Design review of a minibinder against a short chain dehydrogenase

The target was a short chain dehydrogenase from Gammaproteobacteria, possibly a single domain of it.

Target sequence: MSVLITGSTDGIGLATAKQLVGQGVDVALHGRNPDKLDAALADVKGVSKGSTVTAFAADLSDLEQVASLAETVLYWTAAAPRGF

Starting binder: SNLSPLEILERARNEGLPIVIEPVVSKDGKSAQLFVVIKDDYFVLTFNPNDKDDIRATLRLLRALILRAGFPKVGPIEYDPKKAEVRADVSPPQ

Predicted starting complex, target first:
Amino acid sequence: MSVLITGSTDGIGLATAKQLVGQGVDVALHGRNPDKLDAALADVKGVSKGSTVTAFAADLSDLEQVASLAETVLYWTAAAPRGF
Amino acid sequence: SNLSPLEILERARNEGLPIVIEPVVSKDGKSAQLFVVIKDDYFVLTFNPNDKDDIRATLRLLRALILRAGFPKVGPIEYDPKKAEVRADVSPPQ
Repeated sequence: MSVLITGSTDGIGLATAKQLVGQGVDVALHGRNPDKLDAALADVKGVSKGSTVTAFAADLSDLEQVASLAETVLYWTAAAPRGF
Repeated sequence: SNLSPLEILERARNEGLPIVIEPVVSKDGKSAQLFVVIKDDYFVLTFNPNDKDDIRATLRLLRALILRAGFPKVGPIEYDPKKAEVRADVSPPQ
């Protein structure tokens, strides 16, 4: 199962992502700050048990970035084999 | 299953499944999530319910996802932060 979680670089979004990967769910993270997103990606991968973890940067106050994010995440799948 | 948000939404459109939008607010009231649920699959939109711009941006993304998944019309999607309720007109095509 694959789950997109927007606003997942801190707070309850990050906590949700960590809980899901701990349950074997594949996740896509999102945030507007690339440095915070890279840190969140490393944090979530660190508790993953073979789940795929990827990340998408976008500033949702920008309509073009909303459209671009929608296009990108709509086609995202975690079809890769579990494991490293 | 390993379905993308597009495949989840396209399944709802193609199979006539309801799109259920369930709001959840954190205990301290400072964060909220919309769980967008189709049968057993979902994606999560996280936002600050006390920030009108963040609410609007979150709803724009949700509309963009639904429209790009091929729904012919998406009516207004509104979130009431005082009631923690979502109103949406996401009727399937006739």

All structures and binding effects described here were predicted by computation, and none was measured.

Round 1 made two replacements in the binder's second helix, R to L at position 60 and R to W at position 68. The predicted effect on its hold on the target: far looser. R60 had rested against target L63, while R68 had lain along target A70 and L74 and formed a salt bridge with E71. The variant could not be placed reliably. Losing the charge pair may have mattered, but neither replacement was tested alone.

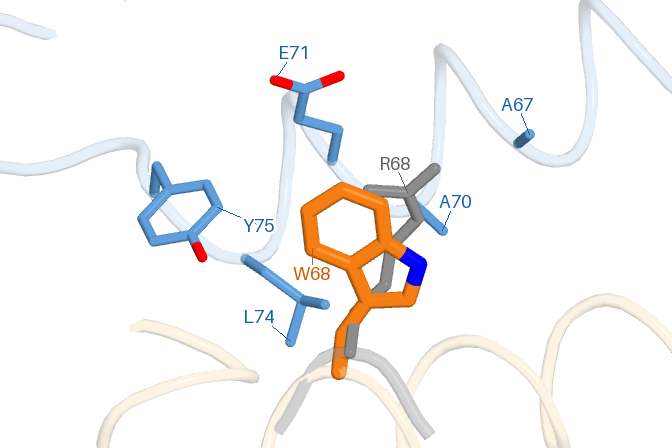
R to W at position 68 near target A70, E71 and L74, with the old side chain gray, the new one orange and target residues blue. Throughout, dashed lines are the polar contacts of just the one model drawn; only those that persist from model to model count as bonds in the text.

In round 2, carrying N to Y at position 2, the binder was predicted to be much weaker than the baseline, still the starting design. N2, in the opening loop, had only grazed the target around M1, S2 and A78. The tyrosine variant had no dependable bound structure, and such light contacts did not explain the size of the loss.

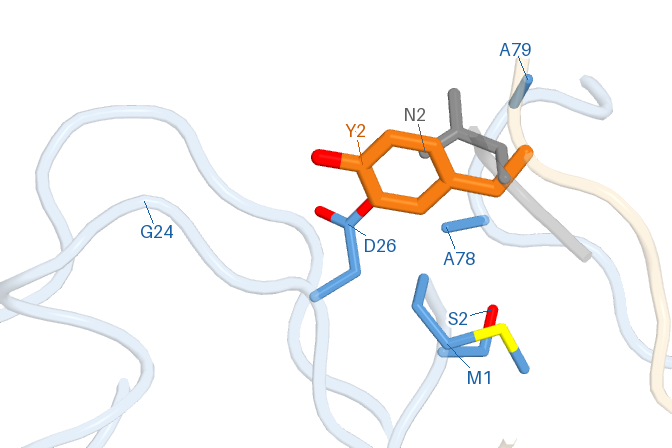
N to Y at position 2, near target M1, S2, D26 and A78.

What R to K at position 60 produced in round 3 was weaker predicted binding. Lysine kept both the positive charge and the contact with target L63, leaving no evident cause, and the baseline stood.

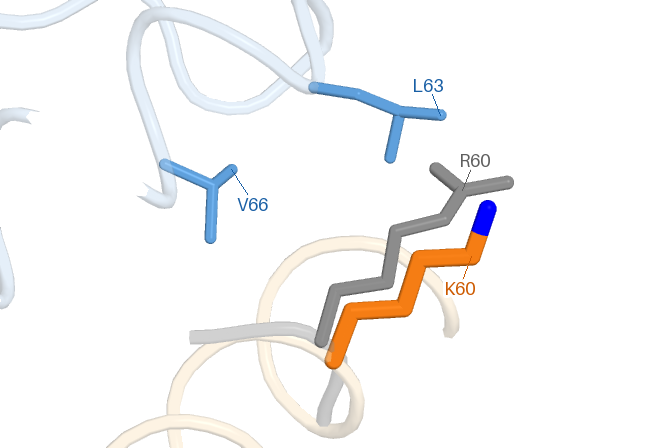
R to K at position 60, near target L63 and V66.

Round 4 tried L to P at position 61. The computed effect was a far looser hold. L61 had reached from the second helix into a hydrophobic patch of target L60, V66, L69 and A70, whereas the variant found no convincing placement. Proline lacks leucine's reach and a backbone amide hydrogen, so it probably disturbed both the packing and the helix.

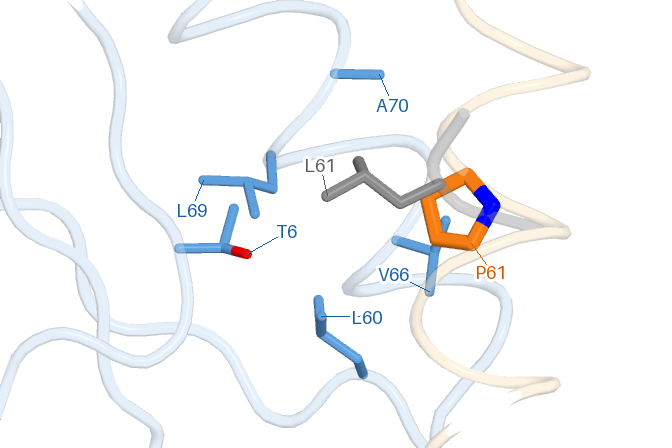
L to P at position 61, with the variant laid onto the earlier pose beside target L60, V66, L69 and A70.

With F to M at position 43, the round 5 binder was predicted to be stronger than the baseline. In the third strand, F43 had only brushed target V3 and L4, but methionine settled against L4. Its flexible side chain may have fitted beside the target's strand more easily than a rigid ring. Binder P5 also gained contact with target W76, and this variant became the baseline.

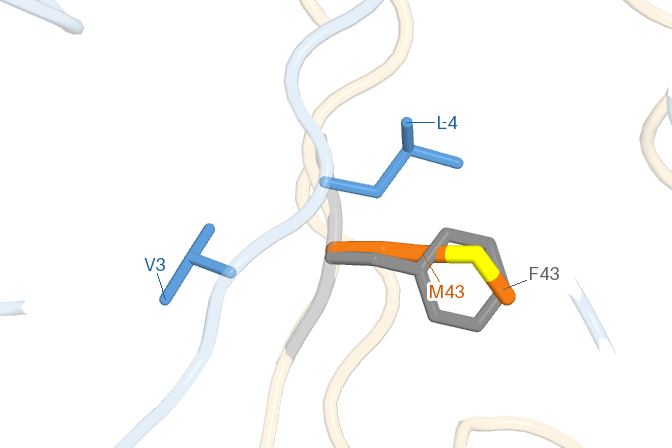
F to M at position 43, near target V3 and L4.

In round 6, L to F at position 6 and Y to R at position 42 together produced much weaker modelled binding. In the first helix, F6 kept leucine's contacts with target L74 and Y75. Y42 had covered target M1 and V3, but arginine reached only M1. Nearby, binder V44 lost its packing against target I5 and its backbone hydrogen bond to T6, though it picked up V3. This suggested disturbed strand pairing, without proving which replacement was responsible. Both were dropped.

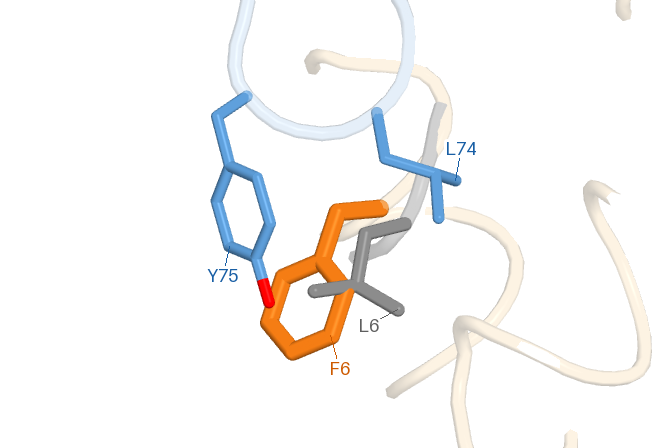
L to F at position 6, near target L74 and Y75.

Round 7 made the replacement Q to E at position 33, in the second strand. The predicted hold was far looser. Like glutamine, glutamate touched target I12 and hydrogen bonded to T16, while binder L45 lost contact with target T6 amid other small shifts. A negative charge beside hydrophobic I12 may have been costly to strip of water. Q33 stayed.

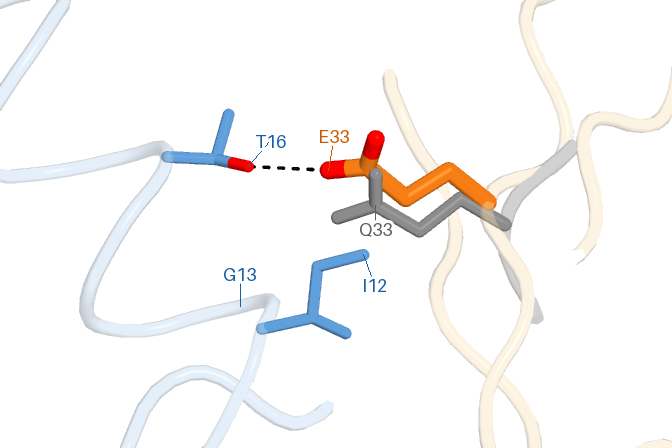
Q to E at position 33, near target I12, G13 and T16.

Carrying L to F at position 45 in round 8, the binder was expected to be stronger than the baseline. Both side chains lay against target T6, but neighboring binder T46 gained a backbone-to-backbone hydrogen bond with that residue. The benefit may therefore have come indirectly, through better alignment of the third strand. F45 was carried forward.

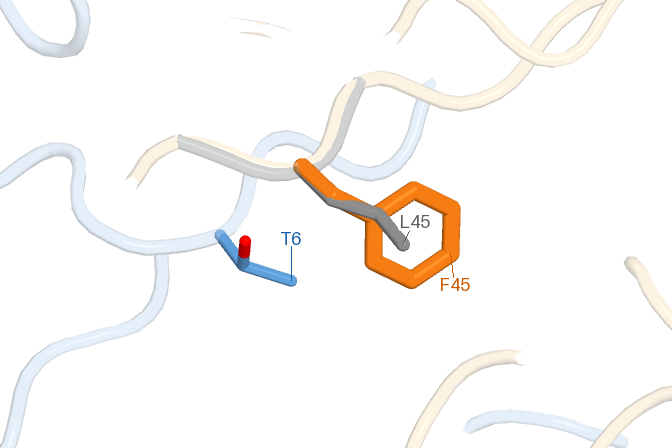
L to F at position 45, near target T6.

What D to N at position 41 and A to K at position 69 produced in round 9 was tighter predicted binding. D41, in the third strand, had made no consistent contact, whereas asparagine met target L74 and hydrogen bonded to T77. In the second helix, the long lysine leaned on target L74, which alanine had scarcely reached. The first helix also sat differently, with binder P5 leaving target V73 for T16, Q19 and L20. Removing a negative charge and enclosing L74 could each have helped, but their shares were not separated. Both replacements entered the baseline.

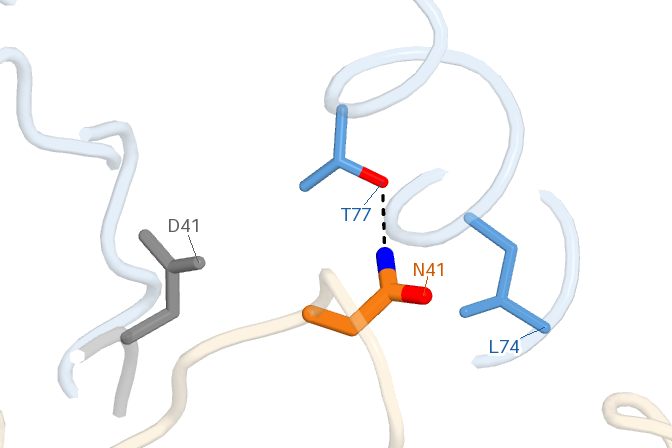
D to N at position 41, with the old binder laid onto the new pose beside target L74 and T77.

Round 10 tried F to S at position 45. The modelled hold was neither clearly tighter nor looser. Serine hardly reached target T6, and binder N41 lost its packing on target L74. The ring thus appeared dispensable in this background, in keeping with a strand held largely by its backbone. The baseline kept F45.

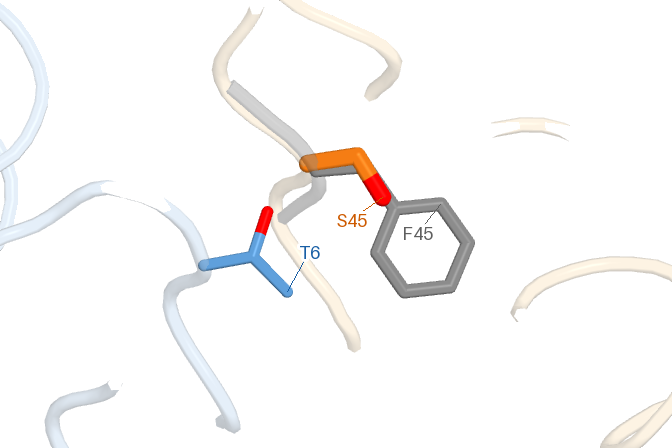
F to S at position 45, near target T6.

With E to R at position 10, the round 11 binder was predicted to be little different from the baseline. E10, in the first helix, had skimmed target M1, and arginine instead met target F84. That contact with the end of the chain apparently added little, and the replacement was not kept.

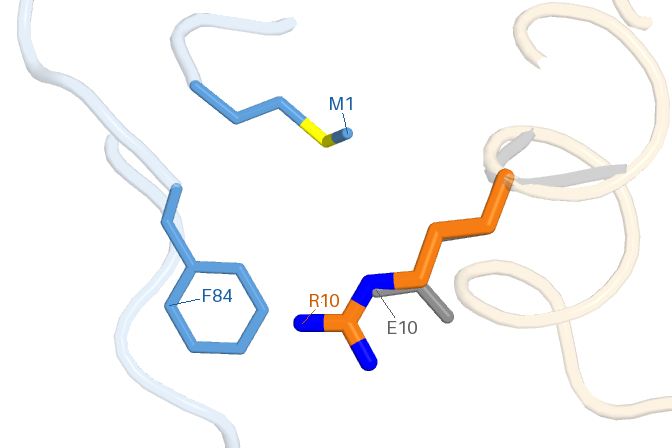
E to R at position 10, near target M1 and F84.

In round 12, P to F at position 5 together with E to R at position 10 produced weaker computed binding. P5 had nestled against target T16, Q19 and L20, whereas phenylalanine met V3 and L20. R10 made no lasting contact. Binder L6 lost target M1 and L20, and binder L9 traded target V3 for M1. Since R10 alone had been neutral, the bulky ring was the likelier cause, perhaps by displacing the first helix. Neither was retained.

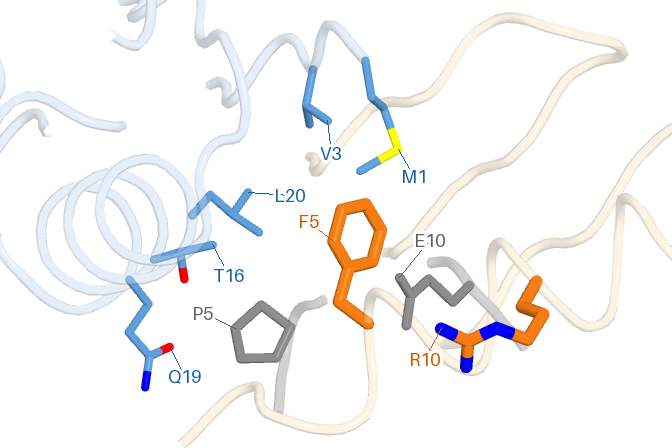
P to F at position 5 and E to R at position 10, near target M1, V3, T16, Q19 and L20.

Round 13 combined N to Y at position 41 with V to A at position 44. The predicted effect on the hold: about none. Tyrosine packed against target L74 and T77, giving up asparagine's hydrogen bond. Alanine preserved valine's backbone bonds to target L4 and T6 and its contact with I5. The intact pairing may explain the tolerance, though opposing effects could have cancelled. The baseline was unchanged.

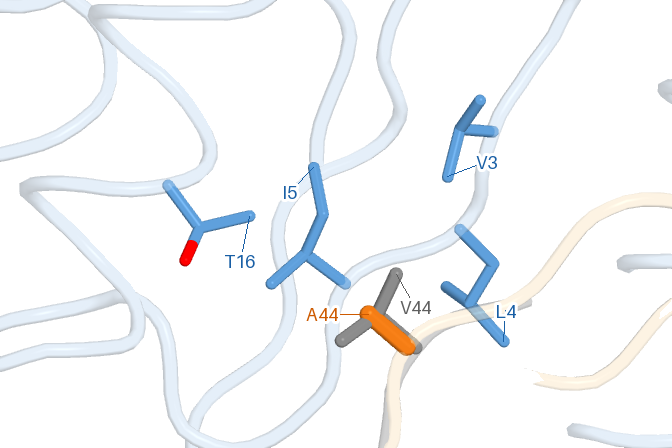
V to A at position 44, near target V3, L4 and I5.

Carrying A to W at position 64 in round 14, the binder was expected to bind much as the baseline did. Alanine, in the second helix, had been at the fringe of target V66 and A70. Tryptophan covered target A67 and A70, but binder R68 lost those same contacts, so the ring seemed to exchange one source of packing for another. A64 remained.

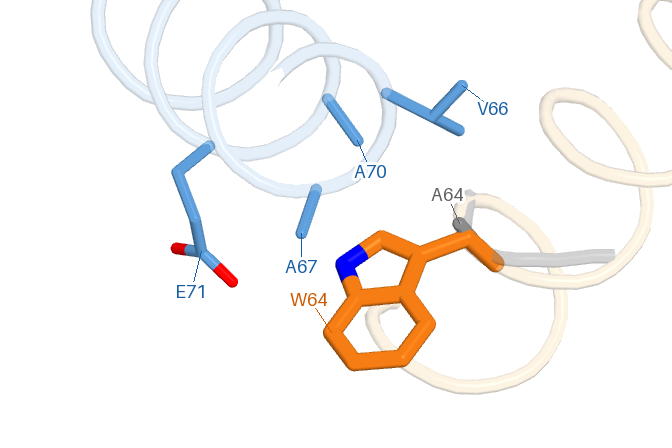
A to W at position 64, near target V66, A67, A70 and E71.

What L to V at position 61 produced in round 15 was essentially unaltered predicted binding. Valine kept target L60 and V66 but no longer reached L69 and A70. Partial coverage apparently sufficed, suggesting that proline's earlier cost had owed more to the backbone than to lost reach. L61 was retained.

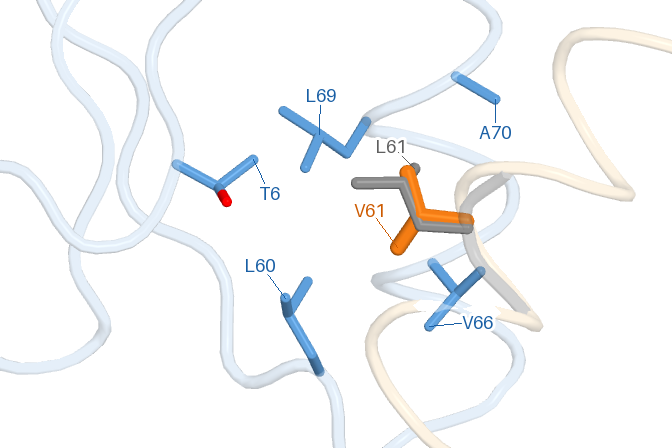
L to V at position 61, near target L60, V66, L69 and A70.

Round 16 repeated R to K at position 60 on the current baseline. The modelled hold was about the same, and R60 stayed. Either residue again rested on target L63. The contacts did not explain the difference from round 3, so the effect may have depended on the rest of the design.

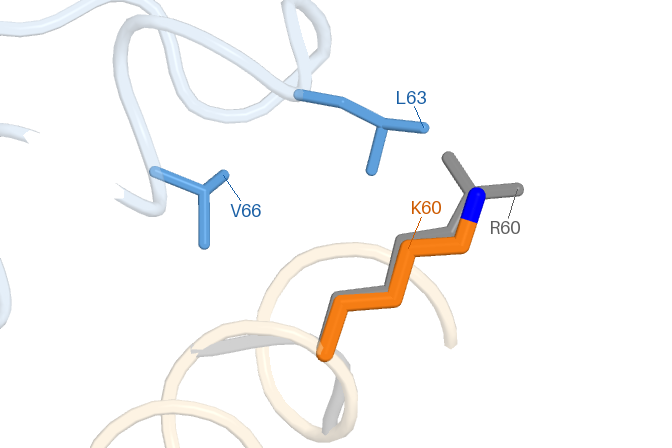
R to K at position 60, beside target L63 and V66.

The best design overall came from round 9 and carried N41, M43, F45 and K69. It was predicted to bind far better than the starting design, with a confidently modelled interface.

Final binder: SNLSPLEILERARNEGLPIVIEPVVSKDGKSAQLFVVIKDNYMVFTFNPNDKDDIRATLRLLRALILRKGFPKVGPIEYDPKKAEVRADVSPPQ

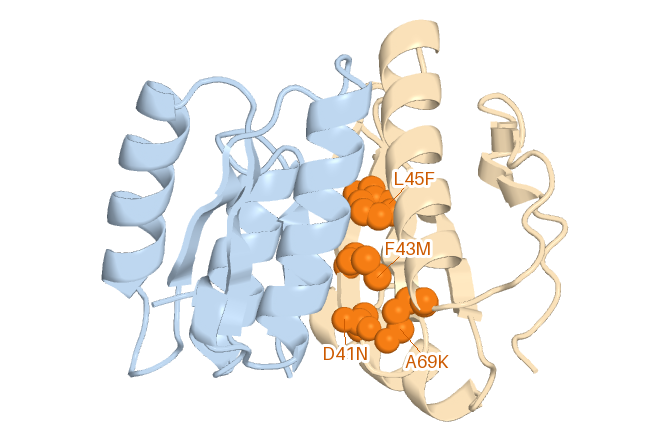
The whole final complex, with the target pale blue, the binder pale orange and side chains that differ from the start as orange spheres.

The predictions favored a binder whose third strand, at positions 42 to 46, paired through its backbone with target L4 and T6. Along it they favored flexible methionine at 43 and retained tyrosine at 42 over target M1 and V3. Phenylalanine improved on leucine at 45, although small residues were later tolerated there and, in a paired replacement, at 44. The second helix covered the target's nonpolar surface from L60 to L74, with an aliphatic residue at binder position 61, leucine at 65, and arginines at 60 and 68, the latter pairing with target E71. Neutral N41 and long K69 were favored jointly around target L74. Binder P5, L6 and L9 gathered around target L20, while neutral Q33 hydrogen bonded to target T16.

The predictions disfavored glutamate at binder position 33, proline at 61, tyrosine at 2 and probably a bulky ring at 5. They also went against hydrophobic replacements of both arginines at 60 and 68, and against F6 combined with R42. New side-chain contacts from positions 10 and 64 brought no predicted gain.